The target is a methyltransferase type 11 domain-containing protein from Alphaproteobacteria.

Target sequence: MITDIVALRAFYSSLIGRLAERSIAMALSSIWSKGSSERLVGLGYTLPWLDRFGGDAERCFAFMPAAQGAVAWPVGGACSTALVFEEELPLPDSSVDRVLMVHSLEHAENPQQTLLEIWRVLAPGGRLVIAVPNRRGMWARFEHTPFGTGRPFSRAQLAEALREANFTATSWSDALHFPPSQRRAILKLHNLLEQAGRRFWPIFAGVLVVEAEKRLYQGLPVAARASRRVFVPVLSPQGATRLGATRRVEKKGQGA

Starting minibinder sequence: MRRPVAVNDDPEAFLDAFDLDPDEVVLTPSGDDEEDDEEVARLVERKKGKDGDGEPETVYRLRR

Nothing here is measured; every structure and outcome is a computed prediction.

## Step 1: R61S

R61S replaces a binder arginine that forms a salt bridge with target Asp4. The predicted outcome for engagement of the target is a loss, so the starting design remains the parent. The variant cannot be placed reliably, but losing the charge pair is a likely cause.

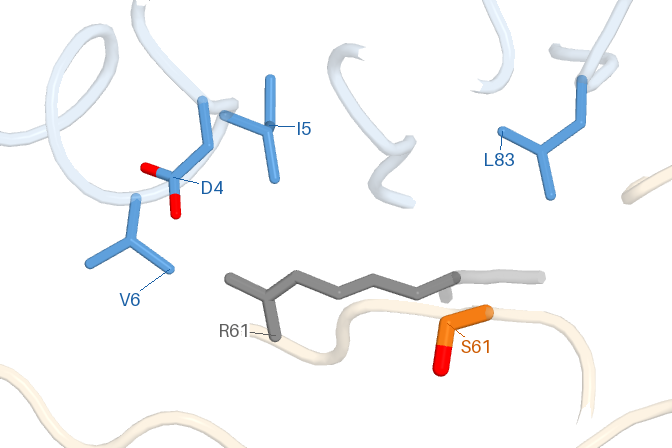
R61S overlaid on the parent's pose, with the old side chain gray, the new one orange, and target Asp4, Val6 and Leu83 blue. The close-ups each come from a single predicted structure, whose polar contacts are dashed; the text goes by what most predictions agree on, which may be fewer bonds.

## Step 2: F14I and D19V

In the binder's helix, Phe14 rests against target Phe61 and Phe63, while loop residue Asp19 has no steady partner. Introduced together, F14I and D19V compromise predicted affinity and are dropped. The new contacts are uncertain. Isoleucine may cover the aromatic patch less well, though either substitution could be responsible.

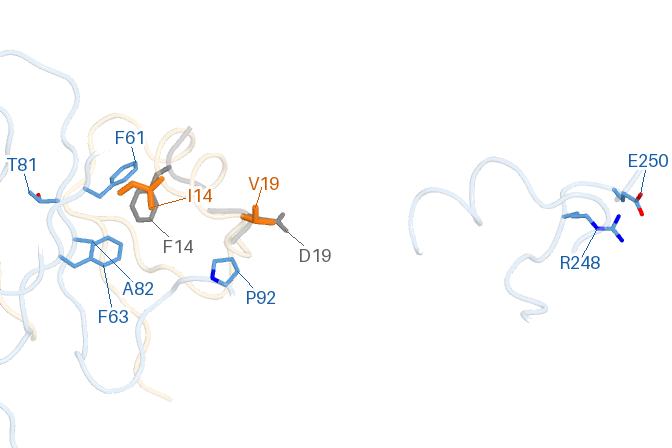
F14I and D19V with target Phe61, Phe63 and Pro92.

## Step 3: V7Y and A17Q

Val7, in the binder's first strand, touches target Cys79 and pairs backbones with Thr81. The binder's helical Ala17 meets target Arg59 and Phe61. Following V7Y and A17Q, the binder is expected to bind less tightly, and the parent stays. No dependable pose emerges, but either larger side chain could crowd its site.

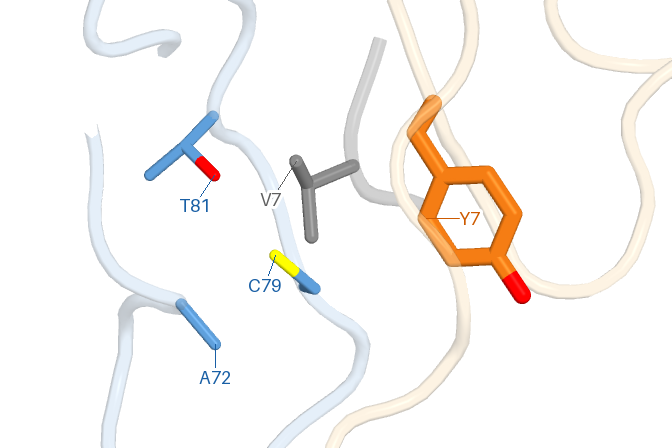
V7Y overlaid on the parent's pose, with target Ala72, Cys79 and Thr81.

## Step 4: S30N and R61L

S30N alters a binder loop residue touching target Cys79, and R61L removes the partner of target Asp4. The computed outcome is a loss of engagement, so neither is kept. The geometry is unresolved, but leucine, like serine, cannot supply the salt bridge, which may contribute.

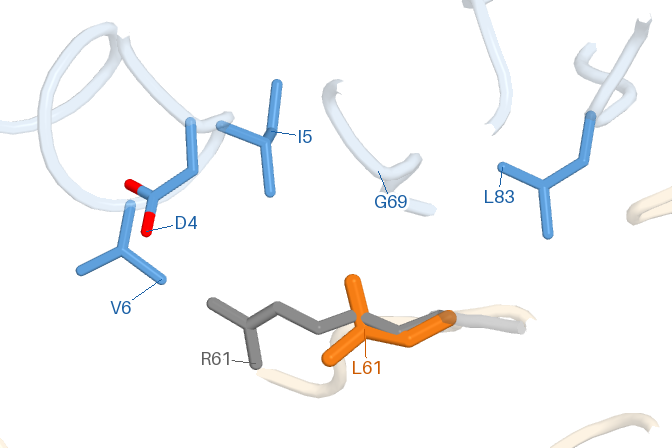
R61L with target Asp4, Val6 and Leu83.

## Step 5: F18D and L20Q

In a binder loop, Phe18 lies against target Val41, Phe61 and Leu91, while its neighbor Leu20 grazes target Pro90 and Leu91. F18D and L20Q give a lower predicted affinity and are discarded. The pose is uncertain, although burying polar groups on this hydrophobic surface would plausibly be costly.

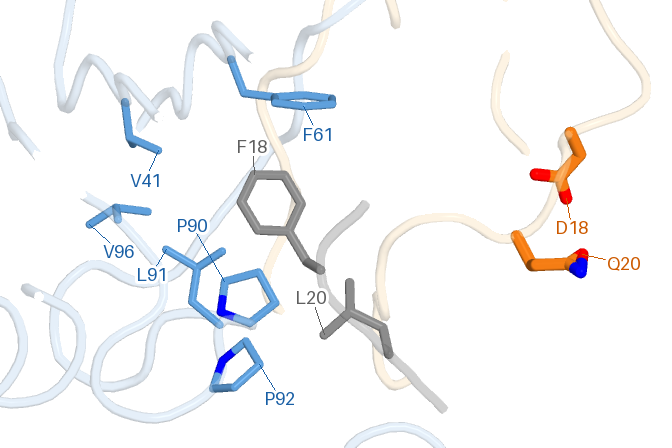
F18D and L20Q overlaid on the parent's pose, with target Val41, Phe61, Pro90 and Leu91.

## Step 6: L62I

Leu62, in the binder's fourth strand, contacts target Ala66 and Phe85. Following L62I, the binder is predicted to bind about as tightly as the parent, which is retained. The new contacts cannot be assigned, but a similarly sized hydrophobic residue may serve equally well.

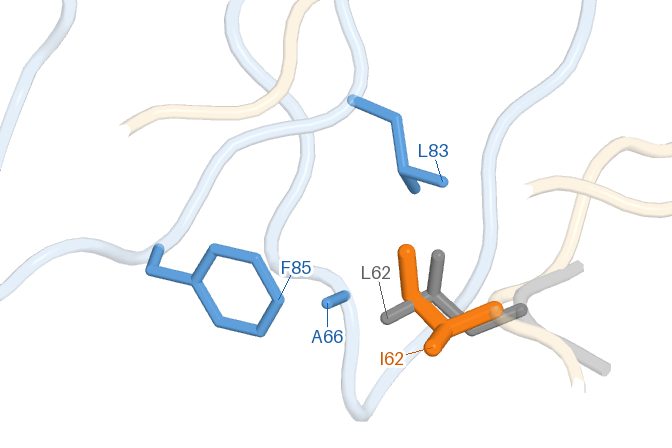
L62I with target Ala66, Leu83 and Phe85.

## Step 7: V7I and K47E

V7I enlarges the binder valine beside target Cys79 and Thr81, and K47E reverses a third-strand charge with no steady target contact. The predicted outcome for engagement is a large improvement, and this variant becomes the parent.

Binder Ile7 keeps both of valine's contacts, and binder Tyr60 now reaches target Val71. Isoleucine may add packing while preserving the beta-branching that suits a strand, but its effect cannot be separated from that of K47E.

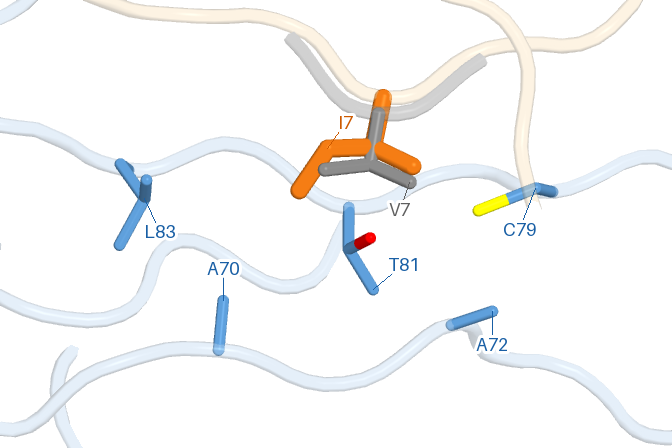
V7I with target Ala72, Cys79 and Thr81.

## Step 8: L20T

Binder Leu20 now rests on target Pro90. Introduced into the binder, L20T roughly conserves predicted affinity and is not adopted. Threonine hydrogen-bonds to the Pro90 backbone, perhaps trading hydrophobic contact for a polar one of similar worth.

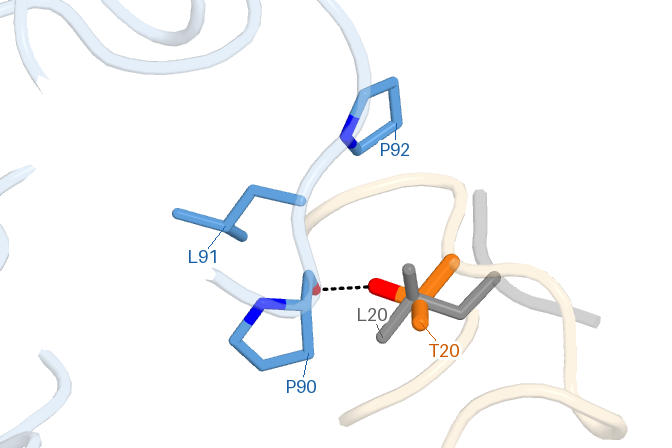
L20T with target Pro90, Leu91 and Pro92.

## Step 9: N8T

Asn8, in the binder's first strand, hydrogen-bonds to the backbone of target Cys79. Following N8T, the binder is expected to bind more tightly, and the substitution is carried forward. Threonine makes the same bond, so contacts do not explain the gain; its greater preference for strands might.

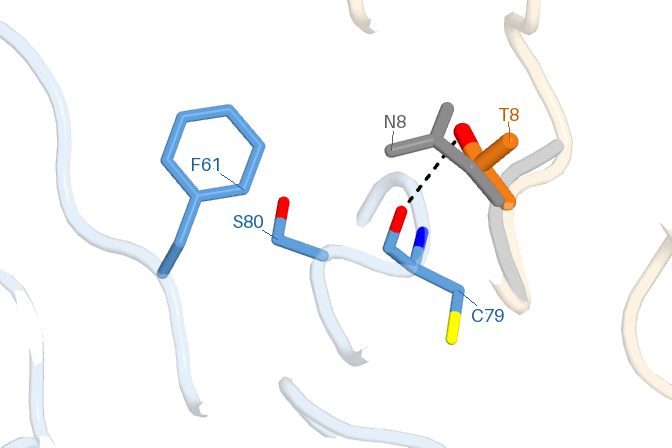
N8T with target Phe61, Cys79 and Ser80.

## Step 10: D9E and E57Y

Binder loop residue Asp9 skims target Cys79, while fourth-strand Glu57 forms a salt bridge with target Arg9 and touches Val71. The modelled outcome of D9E and E57Y is a large loss of engagement, and the parent stands.

Glu9 meets target Cys79, and Tyr57 lies against target Arg9 and Val71 without a charge pair. The pose shifts, and target Leu83 switches its backbone pairing from binder Val5 to Ile7. The lost salt bridge and altered strand register are both plausible causes.

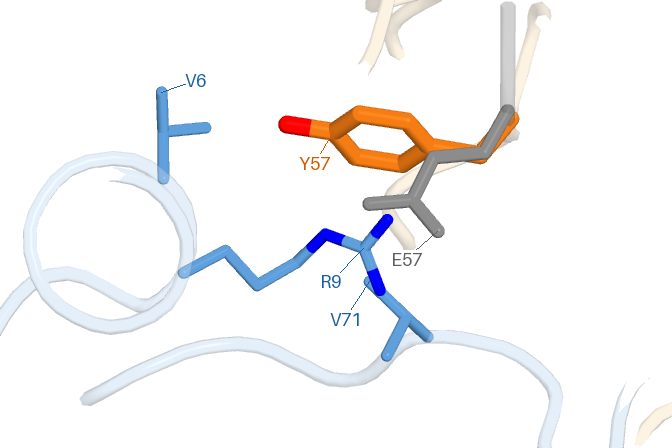
E57Y with target Val6, Arg9 and Val71.

## Step 11: P4Y

Pro4, just before the binder's first strand, contacts target Val84 and Pro90. P4Y compromises computed affinity and is set aside. Tyrosine touches target Glu88 and Pro90 and hydrogen-bonds to the Glu88 backbone, but the binder shifts and its Phe14 leaves target Phe63. The new contacts may not repay the loss of proline's compact rigidity.

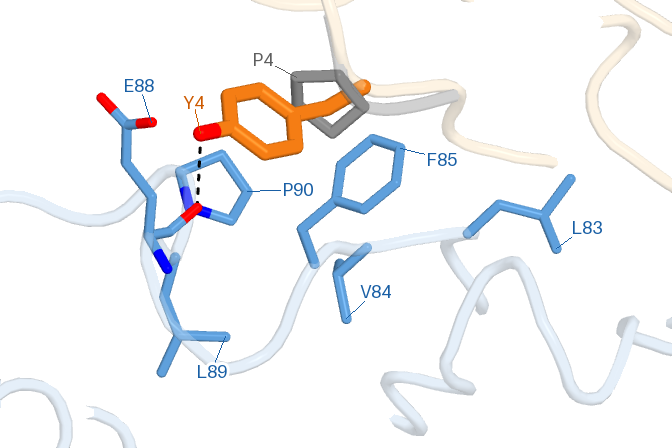
P4Y with target Val84, Glu88 and Pro90.

## Step 12: F18M and R61S

Binder Phe18 sits against target Phe61, Phe63 and Leu91, and binder Arg61 pairs with target Asp4. Following F18M and R61S, binding is predicted to be far weaker, so neither is kept.

Methionine retains the ring's partners, whereas serine loses the salt bridge and only brushes target Leu83. Binder Phe14 and Leu62 also lose some packing. Step 1 points toward R61S, though F18M may add to the cost.

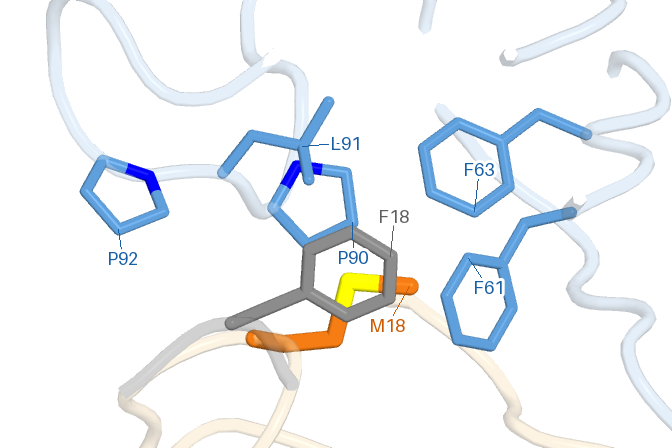
F18M with target Phe61, Phe63 and Leu91.

## Step 13: I7K and L20Q

I7K replaces the binder isoleucine adjoining target Cys79 and Thr81, and L20Q replaces a leucine in light contact with target Pro90. The predicted outcome is a large loss of engagement, leaving the parent unchanged. With no trustworthy pose, one can only infer that charged, flexible lysine may suit this strand site poorly.

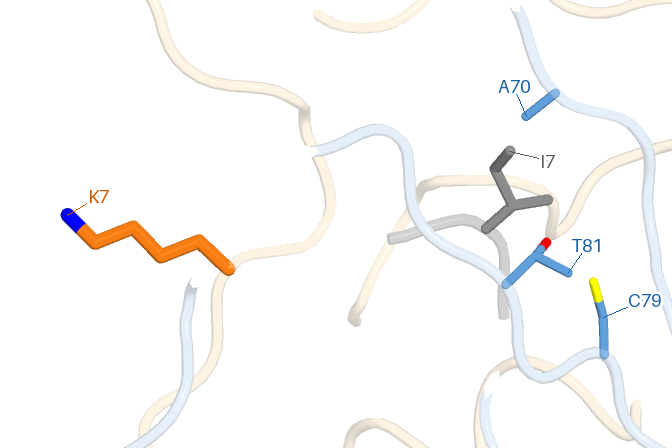
I7K overlaid on the parent's pose, with target Ala70, Cys79 and Thr81.

## Step 14: T28V

Thr28, in the binder's second strand, has no lasting contact with the target. T28V leaves predicted affinity about the same, and the parent is retained. Valine also stays off the interface. Elsewhere, binder Ala17 gains a hydrogen bond while Pro4, Thr8 and Phe14 lose contacts, apparently with little net effect.

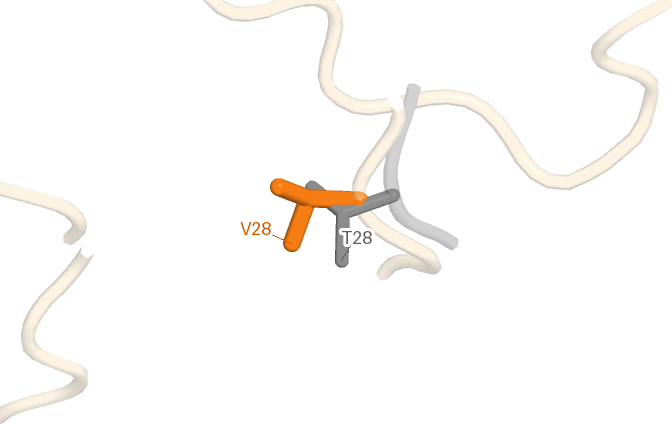
T28V, with no target residue near enough to be drawn.

## Step 15: L62P

Binder Leu62 nestles against target Ala66, Leu83 and Phe85. Following L62P, the binder is expected to bind less tightly, so leucine stays. Of those partners, proline keeps only Ala66, and it probably distorts the strand. Binder Glu45 also approaches the like-charged target Asp4.

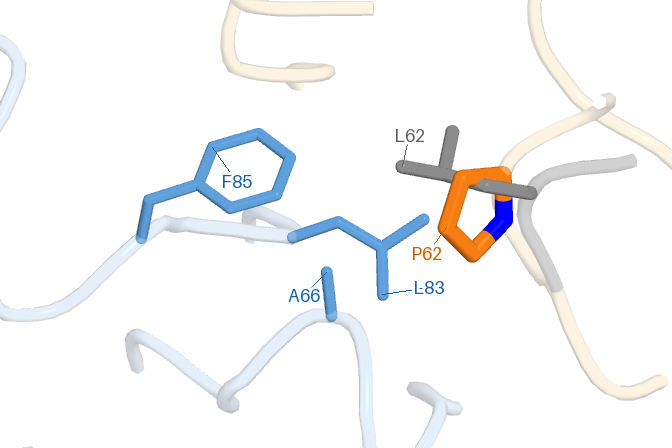
L62P with target Ala66, Leu83 and Phe85.

## Step 16: F18I and T28V

F18I removes the binder ring that contacts target Phe61, Phe63 and Leu91, while T28V again alters a site off the interface. The predicted outcome for engagement is an improvement, and both enter the parent.

Ile18 touches target Pro90 instead, and binder Ile7 moves from target Cys79 to Ala72. Because T28V alone is neutral, F18I probably drives the gain, possibly with its help. The contacts offer no clear reason, since some packing is lost.

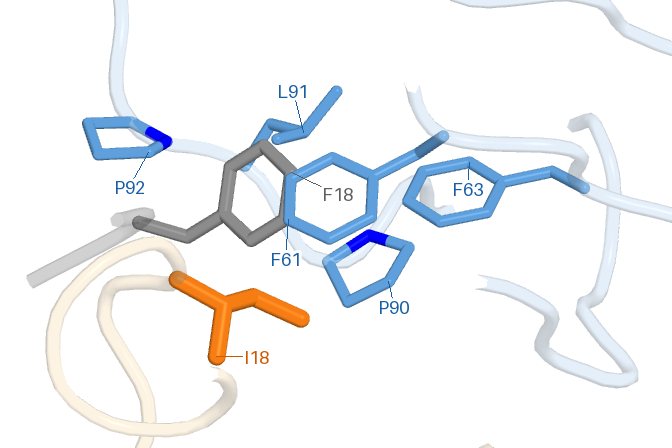
F18I with target Phe61, Phe63, Pro90 and Leu91.

## Step 17: R2M and I7L

Near the binder's N terminus, Arg2 leans on target Phe85, while binder Ile7 touches target Ala72 and pairs with Thr81. Together, R2M and I7L severely compromise modelled affinity and are rejected.

Met2 still meets target Phe85. Leu7 keeps the backbone bond but loses its packing, and binder Thr8 and Tyr60 release target Cys79 and Val71, respectively. This suggests that beta-branching matters at position 7, although R2M could share the blame.

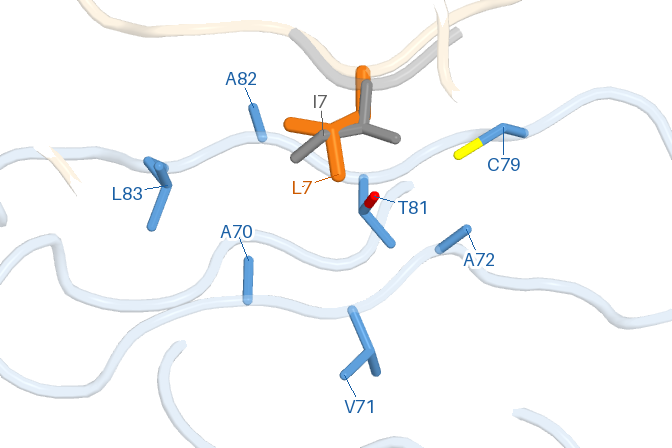
I7L with target Val71, Ala72, Cys79 and Thr81.

## Step 18: P4N and D51E

Binder Pro4 rests on target Pro90, and third-strand Asp51 just reaches target Arg9 and Ser13. Following P4N and D51E, the binder is predicted to bind less tightly, and the parent stays.

Asn4 touches target Val84 and Pro90 and hydrogen-bonds to the backbones of Phe85 and Glu88, while binder Glu51 has no steady partner. As with P4Y, proline's rigidity may outweigh added bonds, but D51E is not tested alone.

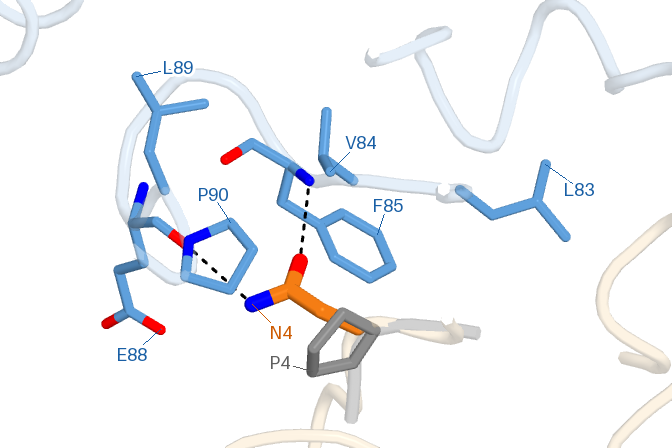
P4N with target Val84, Phe85, Glu88 and Pro90.

## What the predictions favor

The best design comes from step 16 and carries V7I, N8T, F18I, T28V and K47E. Its interface is modelled with confidence, and it is predicted to bind far better than the starting design.

Final sequence: MRRPVAITDDPEAFLDAIDLDPDEVVLVPSGDDEEDDEEVARLVEREKGKDGDGEPETVYRLRR

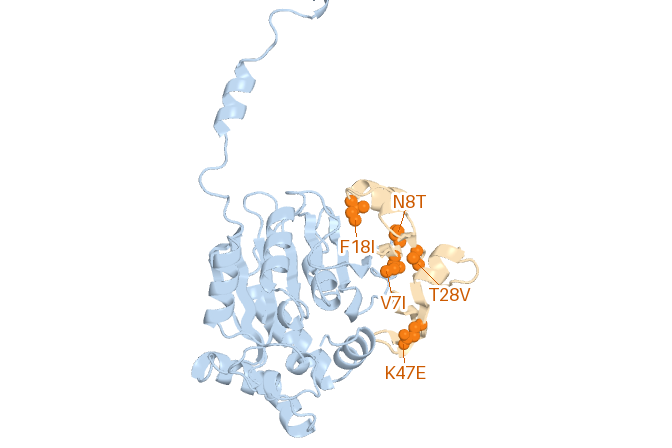
The final complex, with the target pale blue, the binder pale orange, and side chains that differ from the start as orange spheres.

The predictions favor a binder that pairs backbones with the target, through Val5 and Ile7 to target Leu83 and Thr81, and through Tyr60 to target Ala70. Beta-branched residues appear to suit the first strand: threonine helps at position 8, and isoleucine at position 7 belongs to a strongly favored pair, whereas tyrosine, lysine and leucine there all occur in losing pairs.

The favored design also keeps complementary charges, with binder Glu57 facing target Arg9 and binder Arg61 facing target Asp4. Its nonpolar side chains cover the hydrophobic patches: Phe14 and Ala17 on target Phe61; Pro4, Ile18 and Leu20 around target Pro90; and Leu62 on target Ala66 and Phe85. Threonine at binder position 20 and isoleucine at 62 are tolerated.

The predictions argue against removing either salt bridge, replacing binder Pro4, or putting proline at position 62. More tentatively, because the evidence comes from paired substitutions, they disfavor charged side chains at binder positions 7 and 18.